Student: The target is a BED-type domain-containing protein: MPSTTTSKVSRWDQHGREHVVHVQKAGVQRQLTCDTCGWTRKAQFLPWLKAEEHLAQEHQATVDPSASAT

The starting antibody Fv is: VH: EVQLVQSGAEVKKPGESLKISCQAFGYSITDDYIEWIRQMPGQGLEWIGLINPKLGIINYNENFKGQATLSADKSSSTAYLQWSSLKASDTAMYFCARLGTSEDVDPPETYWGQGTMVTVSS VL: DVVMTQTPLSLPVTPGEPASISCTSGQSLLFSDVNSDLHWYLQKPGQSPKLLIYKGSNRYSGVPDRFSGSGSGTDFTLKISRVEAEDVGVYFCSQTEPPPFTFGQGTKLEIK

Here is the predicted structure of the unmutated complex.
């Protein structure tokens, strides 16, 4: 029985605002939804990368506080 | 026909730098991700990273951050891998590959370059 | 990083016999119930790797139906129902969620 699962990708902009793309698996498709602008898309492949790209491109949100220094 | 053509084999000394090209034919390099993978002689595959040539966004394997640099030139439809300060342990076949995943086409249209052998020896 | 472990690393097979290759991830792959981000590649001698199976069980274009992929969670299997001489090479599993993308060590399939 397929279940719906959800994860999220969060990045912060230069002003300290958090922007979130939700990654939701629905059947055989993965759907991305941005909390900031309502953007959605299907993403069968590489949903995490596509979420990260949206945040960077549309919201200049590239800061990840959990990322390690080199 | 889609094809990725890599630059020729190179022999290097430790401490030298490297720049490998990966030219796309049959499509514009901006239409998909390009990943870079290396394979040391007789061994498995290591992921170096990938670039989205349209957006210029790059994801590196942390193990190669600071050594590897990915770039792309839209006008020549060519991706590049640069490697600074080579060591003997960097001897490997280096591949570029088109993932075929940015458009969510099923099946994905994946293609690999022919590989570039890089030998680093004193 | 998600460690991918393949077994066996060497697989001699008599032509016409079945073959099975296992790939185990060190942690459950994201969205691993139906469409895993696990893929299988074949690298024939002297060639670049080529996609064989994507997202757990989907055969790539032109791949014969004697190849099948199955599994979920942490345990994945590639099966060849009847091995042919053209199947010789090294088989890799690969995961693409999350980055960095990682590969199994490879399984060298040989005809005995």
């Amino acid at each position: 029985m397929p279940s719906t699962t959800t994860s999220k990708v969060s990045r912060w902009d230069q002003h300290g605002r958090e922007h979130v793309v939700h990654v939701q698996k629905a059947g055989v498709q993965r759907q991305l939804t941005c909390d900031t602008c309502g953007w959605t898309r299907k993403a069968q492949f590489l949903p995490w990368l596509k979420a990260e790209e949206h945040l960077a491109q549309e919201h200049q949100a590239t800061v990840d506080p959990s990322a390690s220094a080199t | 026909e889609v094809q990725l053509v890599q630059s020729g084999a190179e022999v290097k000394k430790p401490g030298e730098s490297l720049k490998i090209s990966c030219q796309a034919f049959g499509y514009s390099i901006t239409d998909d991700y390009i990943e870079w993978i290396r394979q040391m002689p007789g061994q498995g595959l290591e992921w170096i990273g990938l670039i989205n040539p349209k957006l210029g966004i790059i994801n590196y394997n942390e193990n190669f951050k600071g050594q590897a640099t990915l770039s792309a030139d839209k006008s020549s439809s060519t991706a590049y891998l640069q490697w600074s300060s080579l060591k003997a342990s960097d001897t490997a076949m280096y591949f570029c590959a088109r993932l075929g995943t940015s458009e969510d086409v099923d099946p994905p249209e994946t293609y690999w370059g022919q590989g570039t052998m890089v030998t680093v020896s004193s | 990083d998600v460690v991918m472990t393949q077994t066996p690393l060497s697989l001699p097979v008599t032509p016409g016999e079945p073959a099975s290759i296992s790939c185990t991830s060190g942690q459950s792959l994201l969205f691993s119930d139906v469409n895993s981000d696990l893929h299988w590649y074949l690298q024939k001698p002297g060639q670049s790797p080529k996609l064989l199976i994507y997202k757990g069980s989907n055969r790539y274009s032109g791949v014969p139906d004697r190849f099948s992929g199955s599994g979920s969670g942490t345990d994945f299997t590639l099966k060849i129902s009847r091995v042919e001489a053209e199947d010789v090479g090294v088989y890799f599993c690969s995961q693409t969620e999350p980055p960095p993308f990682t590969f199994g060590q490879g399984t060298k399939l040989e005809i005995k």

Tutor: All structures and binding effects here are computed estimates, still needing experimental confirmation.

Student: Numbering each chain sequentially, heavy (H:) and light (L:), the first trial makes L:p.Val34Tyr and L:p.Asn35Glu in CDR-L1. What happens?

Tutor: L:Val34 has no steady contact, while L:Asn35 touches target Val28 and Arg30. The pair is predicted to be neutral, so the starting design remains the current lead. The glutamate loses those contacts, but the tyrosine reaches Val28, perhaps compensating.

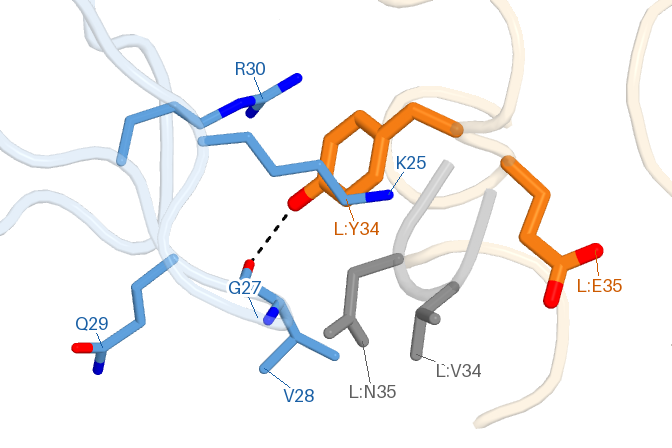
L:p.Val34Tyr and L:p.Asn35Glu near target Val28 and Arg30, with old side chains gray, new ones orange and target residues blue. Only one of the repeated predictions is pictured each time, with dashes for its possible hydrogen bonds; a bond that most other predictions lack is treated as absent in the text.

Student: What about H:p.Tyr33Ala, H:p.Asp104Lys and L:p.Phe31Met?

Tutor: H:Tyr33, in CDR-H1, touches target Leu46 and hydrogen-bonds to Glu53. H:Asp104, in CDR-H3, forms salt bridges with target Arg41 and Lys50, and L:Phe31 lies against Val23, Lys25 and Arg30. Computed binding goes down. The binder shifts, and no replacement keeps a steady contact. Losing the tyrosine ring and reversing a charge near basic residues could both contribute.

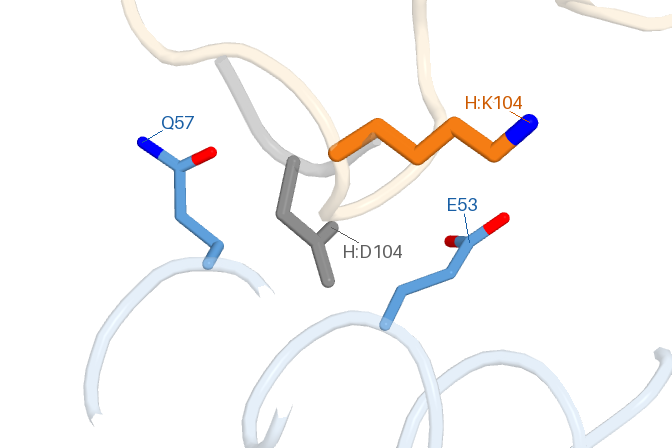
H:p.Asp104Lys with target Glu53 and Gln57.

Student: And H:p.Ser102Ala, L:p.Leu30Ile and L:p.Phe101His?

Tutor: The serine grazes target Arg41 and Lys50, the leucine grazes Ser7, and the CDR-L3 phenylalanine rests on Leu46. The set is predicted to be harmless, without improving anything. The alanine's backbone bonds to Arg41 and the isoleucine meets Trp48, possibly offsetting histidine's fainter contact with Leu46.

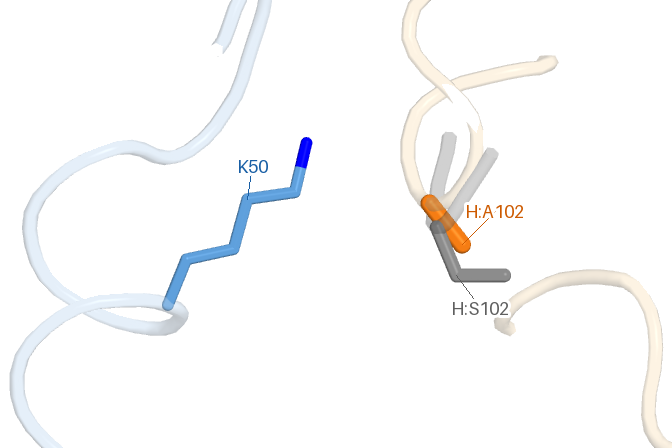
H:p.Ser102Ala with target Lys50.

Student: How do L:p.Phe31Gln, L:p.Asn35Gly and L:p.Phe101Tyr fare?

Tutor: The first two original residues cover the target's Val23-to-Arg30 stretch, and the third touches Leu46. Computed binding stays about level. Tyrosine keeps Leu46, while glutamine and glycine make no steady contact, suggesting those CDR-L1 contacts are dispensable.

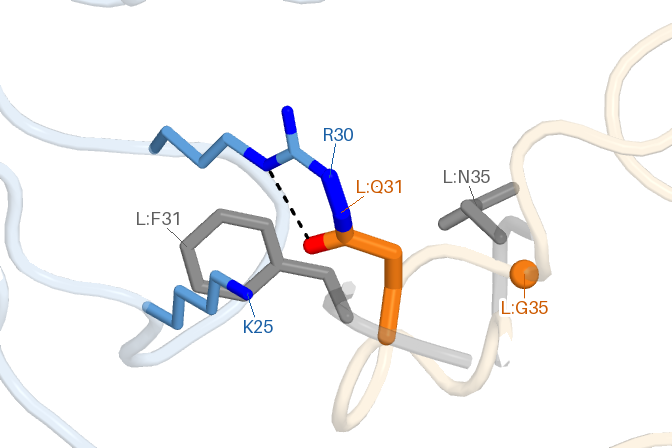
L:p.Phe31Gln and L:p.Asn35Gly with target Lys25 and Arg30.

Student: What of H:p.Asp104Trp with H:p.Pro108Ile, both in CDR-H3?

Tutor: The aspartate pairs with target Arg41 and Lys50, and the proline touches Phe45. This is predicted to be neutral. In a shifted pose the tryptophan has no steady partner, but isoleucine covers Gln44 and Phe45. H:Glu103 now pairs with Arg41, so a neighboring acid can apparently stand in.

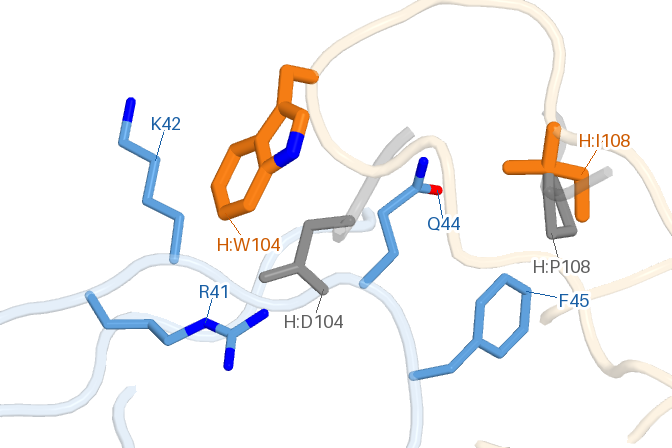
H:p.Asp104Trp and H:p.Pro108Ile with target Arg41, Gln44 and Phe45.

Student: Next come H:p.Asn59Gly, H:p.Pro108Ala and L:p.Thr96Ile.

Tutor: H:Asn59, in CDR-H2, touches target Leu49, the proline meets Phe45, and L:Thr96, in CDR-L3, brushes Leu46. These are predicted to be strongly deleterious, and no reliable complex emerges. Trimming side chains over this hydrophobic patch may cost packing, though no single cause is isolated.

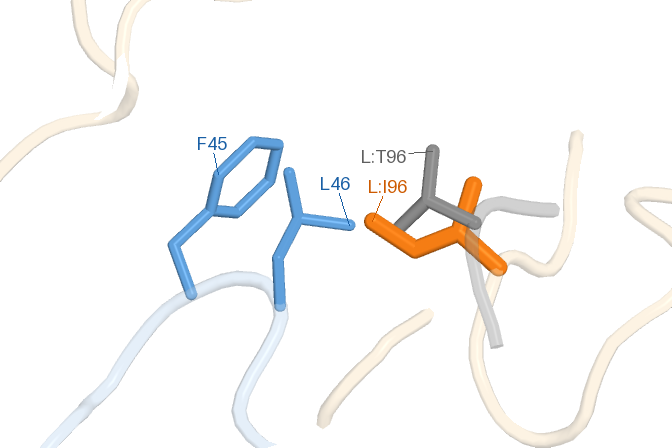
L:p.Thr96Ile with target Phe45 and Leu46.

Student: How about H:p.Tyr33Leu, H:p.Asn59Trp and L:p.Ser36Trp?

Tutor: The tyrosine holds target Leu46 and Glu53, the asparagine touches Leu49, and the CDR-L1 serine skims Arg30. The change is expected to hurt. The binder moves, with H:Leu33 on Leu49, H:Trp59 across Trp48, Leu49 and Glu52, and L:Trp36 without steady contact. The added packing may not repay the lost hydrogen bond to Glu53.

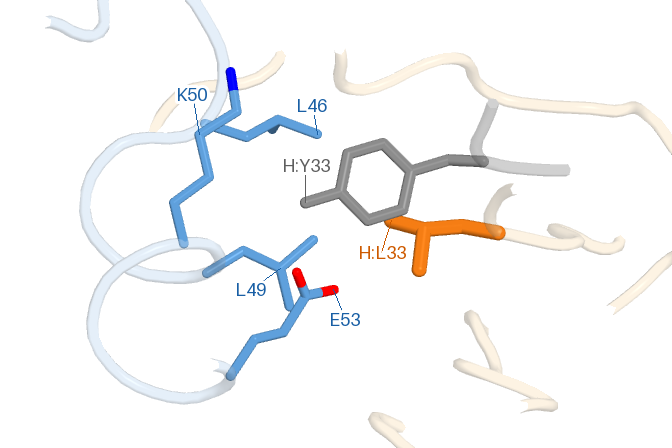
H:p.Tyr33Leu with target Leu46, Leu49 and Glu53.

Student: And H:p.Tyr33Phe, L:p.Phe31Leu and L:p.Phe101Trp?

Tutor: The originals contact target Leu46 and Glu53, the Val23-to-Arg30 stretch, and Leu46, respectively. Computed binding falls sharply, leaving no trustworthy pose. Phenylalanine lacks the hydroxyl that can bond to Glu53, and tryptophan may be too bulky, but their effects cannot be separated.

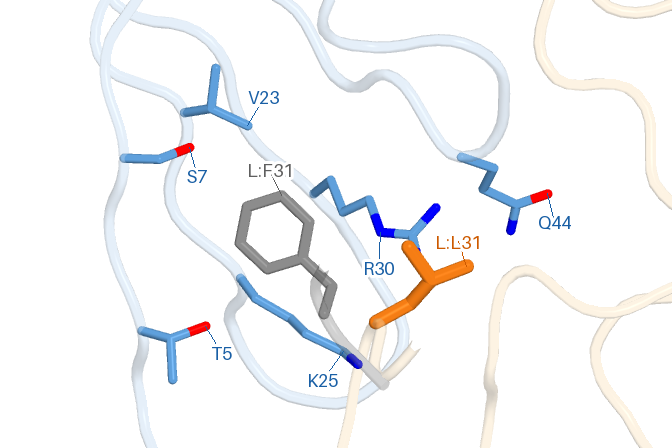
L:p.Phe31Leu overlaid on the earlier pose, with target Val23, Lys25 and Arg30.

Student: What follows from H:p.Thr101Ser, H:p.Glu103Asp and L:p.Glu97Leu?

Tutor: The CDR-H3 threonine touches target Phe45 and Leu46, its backbone bonding to Lys50. H:Glu103 has no steady partner, and L:Glu97, in CDR-L3, meets Pro47. The trio is predicted to be beneficial and becomes the current lead. Serine keeps the backbone bond, aspartate stays unpaired, and leucine settles against Trp48. A nonpolar side chain plausibly suits that ring better than an acid.

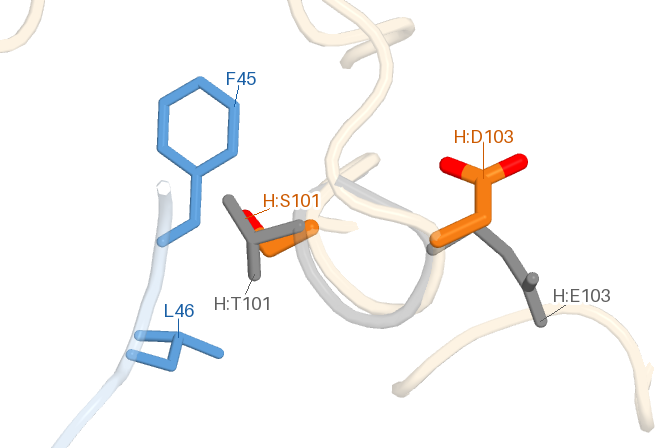
H:p.Thr101Ser and H:p.Glu103Asp with target Phe45 and Leu46.

Student: From there, what do H:p.Asp104Asn, L:p.Val34Tyr and L:p.Phe101Trp do?

Tutor: In this lead the aspartate has no steady contact, the valine touches target Lys25 and Arg30, and the phenylalanine meets Leu46. They are predicted to be very harmful. Asparagine stays unpaired, tyrosine only grazes Lys25, and tryptophan reaches Leu46 and Leu49. H:Ile57 loses Glu53. Tryptophan's bulk is again a suspect, though these contacts hardly explain such a drop.

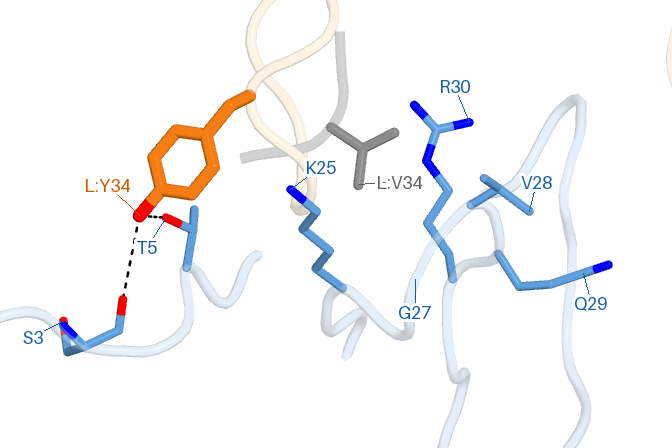
L:p.Val34Tyr with target Lys25, Val28 and Arg30.

Student: What about H:p.Tyr33Leu, H:p.Ser101Arg and L:p.Tyr54Glu?

Tutor: H:Tyr33 contacts target Leu46, Leu49 and Glu53, the serine's backbone bonds to Lys50, and the framework residue L:Tyr54 lies against Phe45. This is expected to hurt badly. The pose shifts, and although arginine keeps the backbone bond and covers Phe45 and Leu46, leucine retains only Leu49 and glutamate scarcely reaches Phe45. Losing both aromatic rings probably matters.

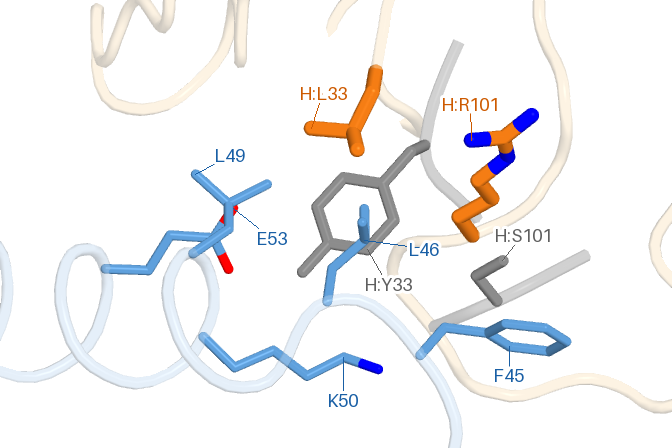
H:p.Tyr33Leu and H:p.Ser101Arg with target Phe45, Leu49, Lys50 and Glu53.

Student: And H:p.Ile57Pro, L:p.Tyr54Ala and L:p.Leu97Phe?

Tutor: The CDR-H2 isoleucine touches target Glu53, the tyrosine Phe45, and the leucine Trp48. Computed binding drops. The binder repositions, with alanine and phenylalanine keeping their partners but proline losing Glu53. Proline may distort the loop, and alanine offers Phe45 little surface.

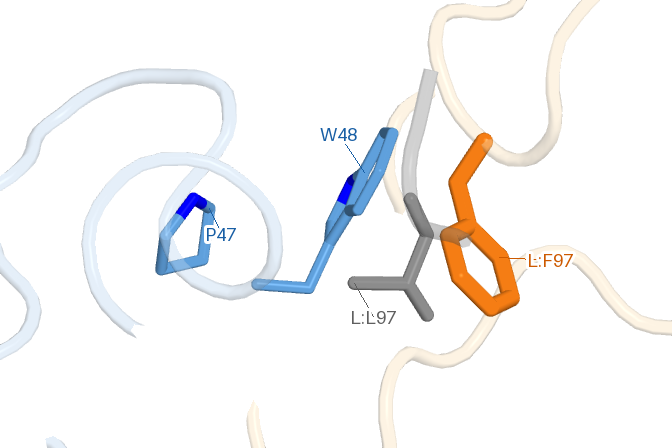
L:p.Leu97Phe with target Pro47 and Trp48.

Student: How do H:p.Asp104Leu, L:p.Asp37Tyr and L:p.Pro98Phe fare?

Tutor: H:Asp104 lacks a steady partner, L:Asp37 in CDR-L1 pairs with target Arg30, and L:Pro98 in CDR-L3 touches Trp48. The set is predicted to be severely deleterious, with no dependable pose. The large rings might crowd the interface, or losing proline might loosen its loop.

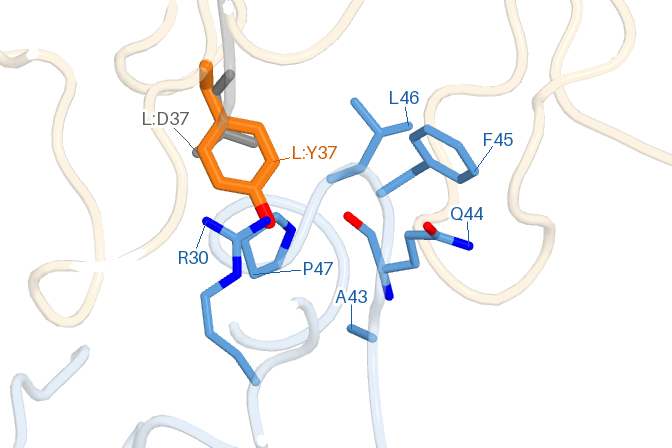
L:p.Asp37Tyr overlaid on the earlier pose, with target Arg30, Gln44 and Pro47.

Student: What happens with H:p.Asp106Glu, L:p.Leu29Ser and L:p.Asn35Gly?

Tutor: The CDR-H3 aspartate just brushes target Gln44, and neither CDR-L1 residue has a steady contact. They are expected to help, and this becomes the current lead. In an adjusted pose, glutamate hydrogen-bonds to Gln44 and touches Phe45, probably through its extra reach. Serine has no steady partner and glycine grazes Arg30, while L:Asp33 gains salt bridges to Lys25 and Arg30.

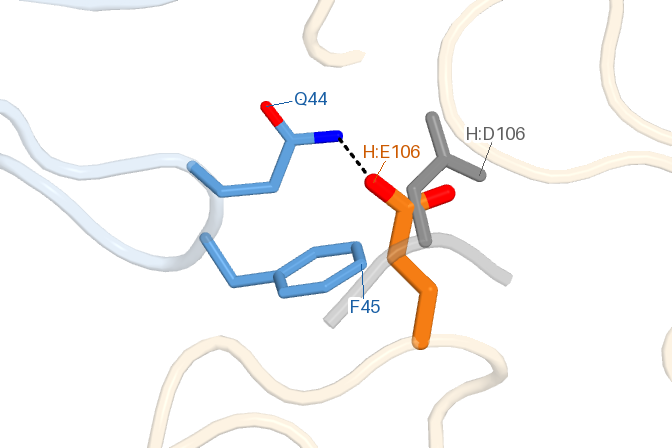
H:p.Asp106Glu with target Gln44 and Phe45.

Student: And H:p.Ser101Thr, H:p.Glu106Asp and L:p.Val34Ile?

Tutor: The serine now contacts target Phe45, Leu46 and Lys50, the glutamate holds Gln44 and Phe45, and the valine skims Arg30. Computed binding goes down. Threonine and isoleucine keep the same contacts, but aspartate loses Phe45, and L:Asp33 loses Arg30. That fits a benefit from the longer acid here, without isolating it.

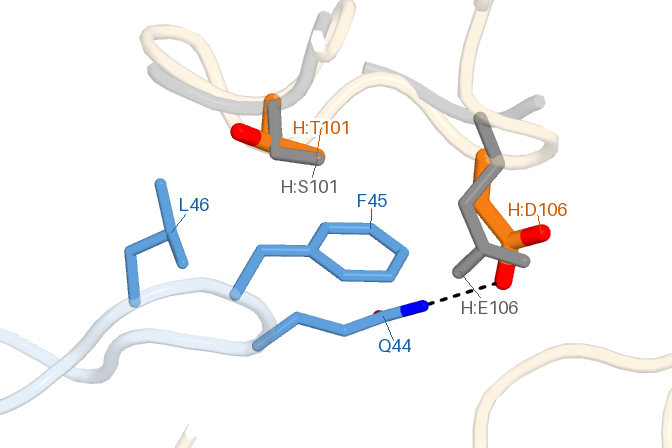
H:p.Ser101Thr and H:p.Glu106Asp with target Gln44, Phe45 and Leu46.

Student: What about H:p.Asp104Thr with L:p.Asp37Asn?

Tutor: In this lead H:Asp104 again pairs with target Arg41 and Lys50, while L:Asp37 only grazes Arg30, Gln44 and Pro47. The pair is predicted to be helpful and becomes the current lead. The pose shifts, threonine has no steady contact, and H:Asp103 takes over both salt bridges, although H:Glu106 loses its Gln44 bond. Asparagine touches Phe45 and bonds to the backbone of Gln44 and Leu46, plausibly because its amide can donate hydrogen bonds, as aspartate cannot.

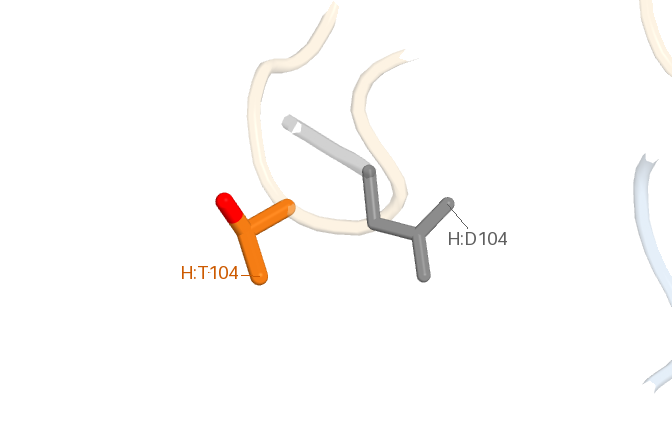
H:p.Asp104Thr, with no target residue close enough to be drawn.

Student: Which design is best overall?

Tutor: That last one, with a confidently modelled interface and far better predicted binding than the start. It carries H:p.Thr101Ser, H:p.Glu103Asp, H:p.Asp104Thr, H:p.Asp106Glu, L:p.Leu29Ser, L:p.Asn35Gly, L:p.Asp37Asn and L:p.Glu97Leu.

Its sequence is: VH: EVQLVQSGAEVKKPGESLKISCQAFGYSITDDYIEWIRQMPGQGLEWIGLINPKLGIINYNENFKGQATLSADKSSSTAYLQWSSLKASDTAMYFCARLGSSDTVEPPETYWGQGTMVTVSS VL: DVVMTQTPLSLPVTPGEPASISCTSGQSSLFSDVGSNLHWYLQKPGQSPKLLIYKGSNRYSGVPDRFSGSGSGTDFTLKISRVEAEDVGVYFCSQTLPPPFTFGQGTKLEIK

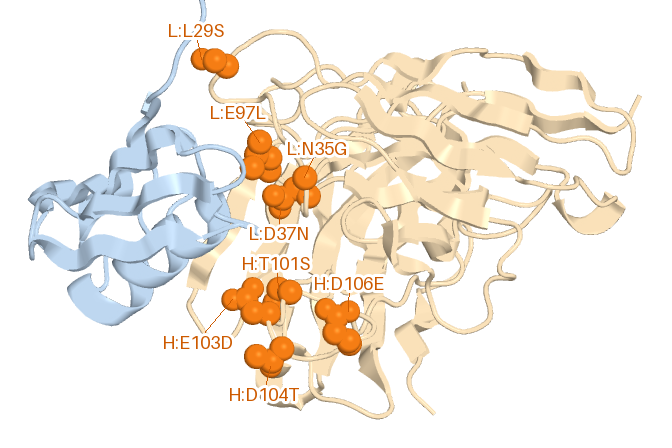
The final complex, with the target pale blue, the binder pale orange and side chains that differ from the start as orange spheres.

Student: So what does this target want from a binder?

Tutor: The predictions favor nonpolar cover for the target's Phe45-to-Leu49 patch, with L:Leu97, L:Pro98 and L:Pro99 against Trp48, and H:Leu50 and L:Phe101 against Leu49. Along the target helix, they favor H:Tyr33 bonding to Glu53, with H:Ile57 and H:Asn59 alongside.

Around that core, they favor acids facing basic residues: H:Asp103 for target Arg41 and Lys50, and L:Asp33 for Lys25. A small amide at L:37 suits the target backbone at Gln44 and Leu46.

They disfavor replacing H:Tyr33, H:Asn59 or L:Tyr54, and placing tryptophan at L:101 or large rings at L:37 and L:98. Since every substitution comes with others, these preferences remain inferences.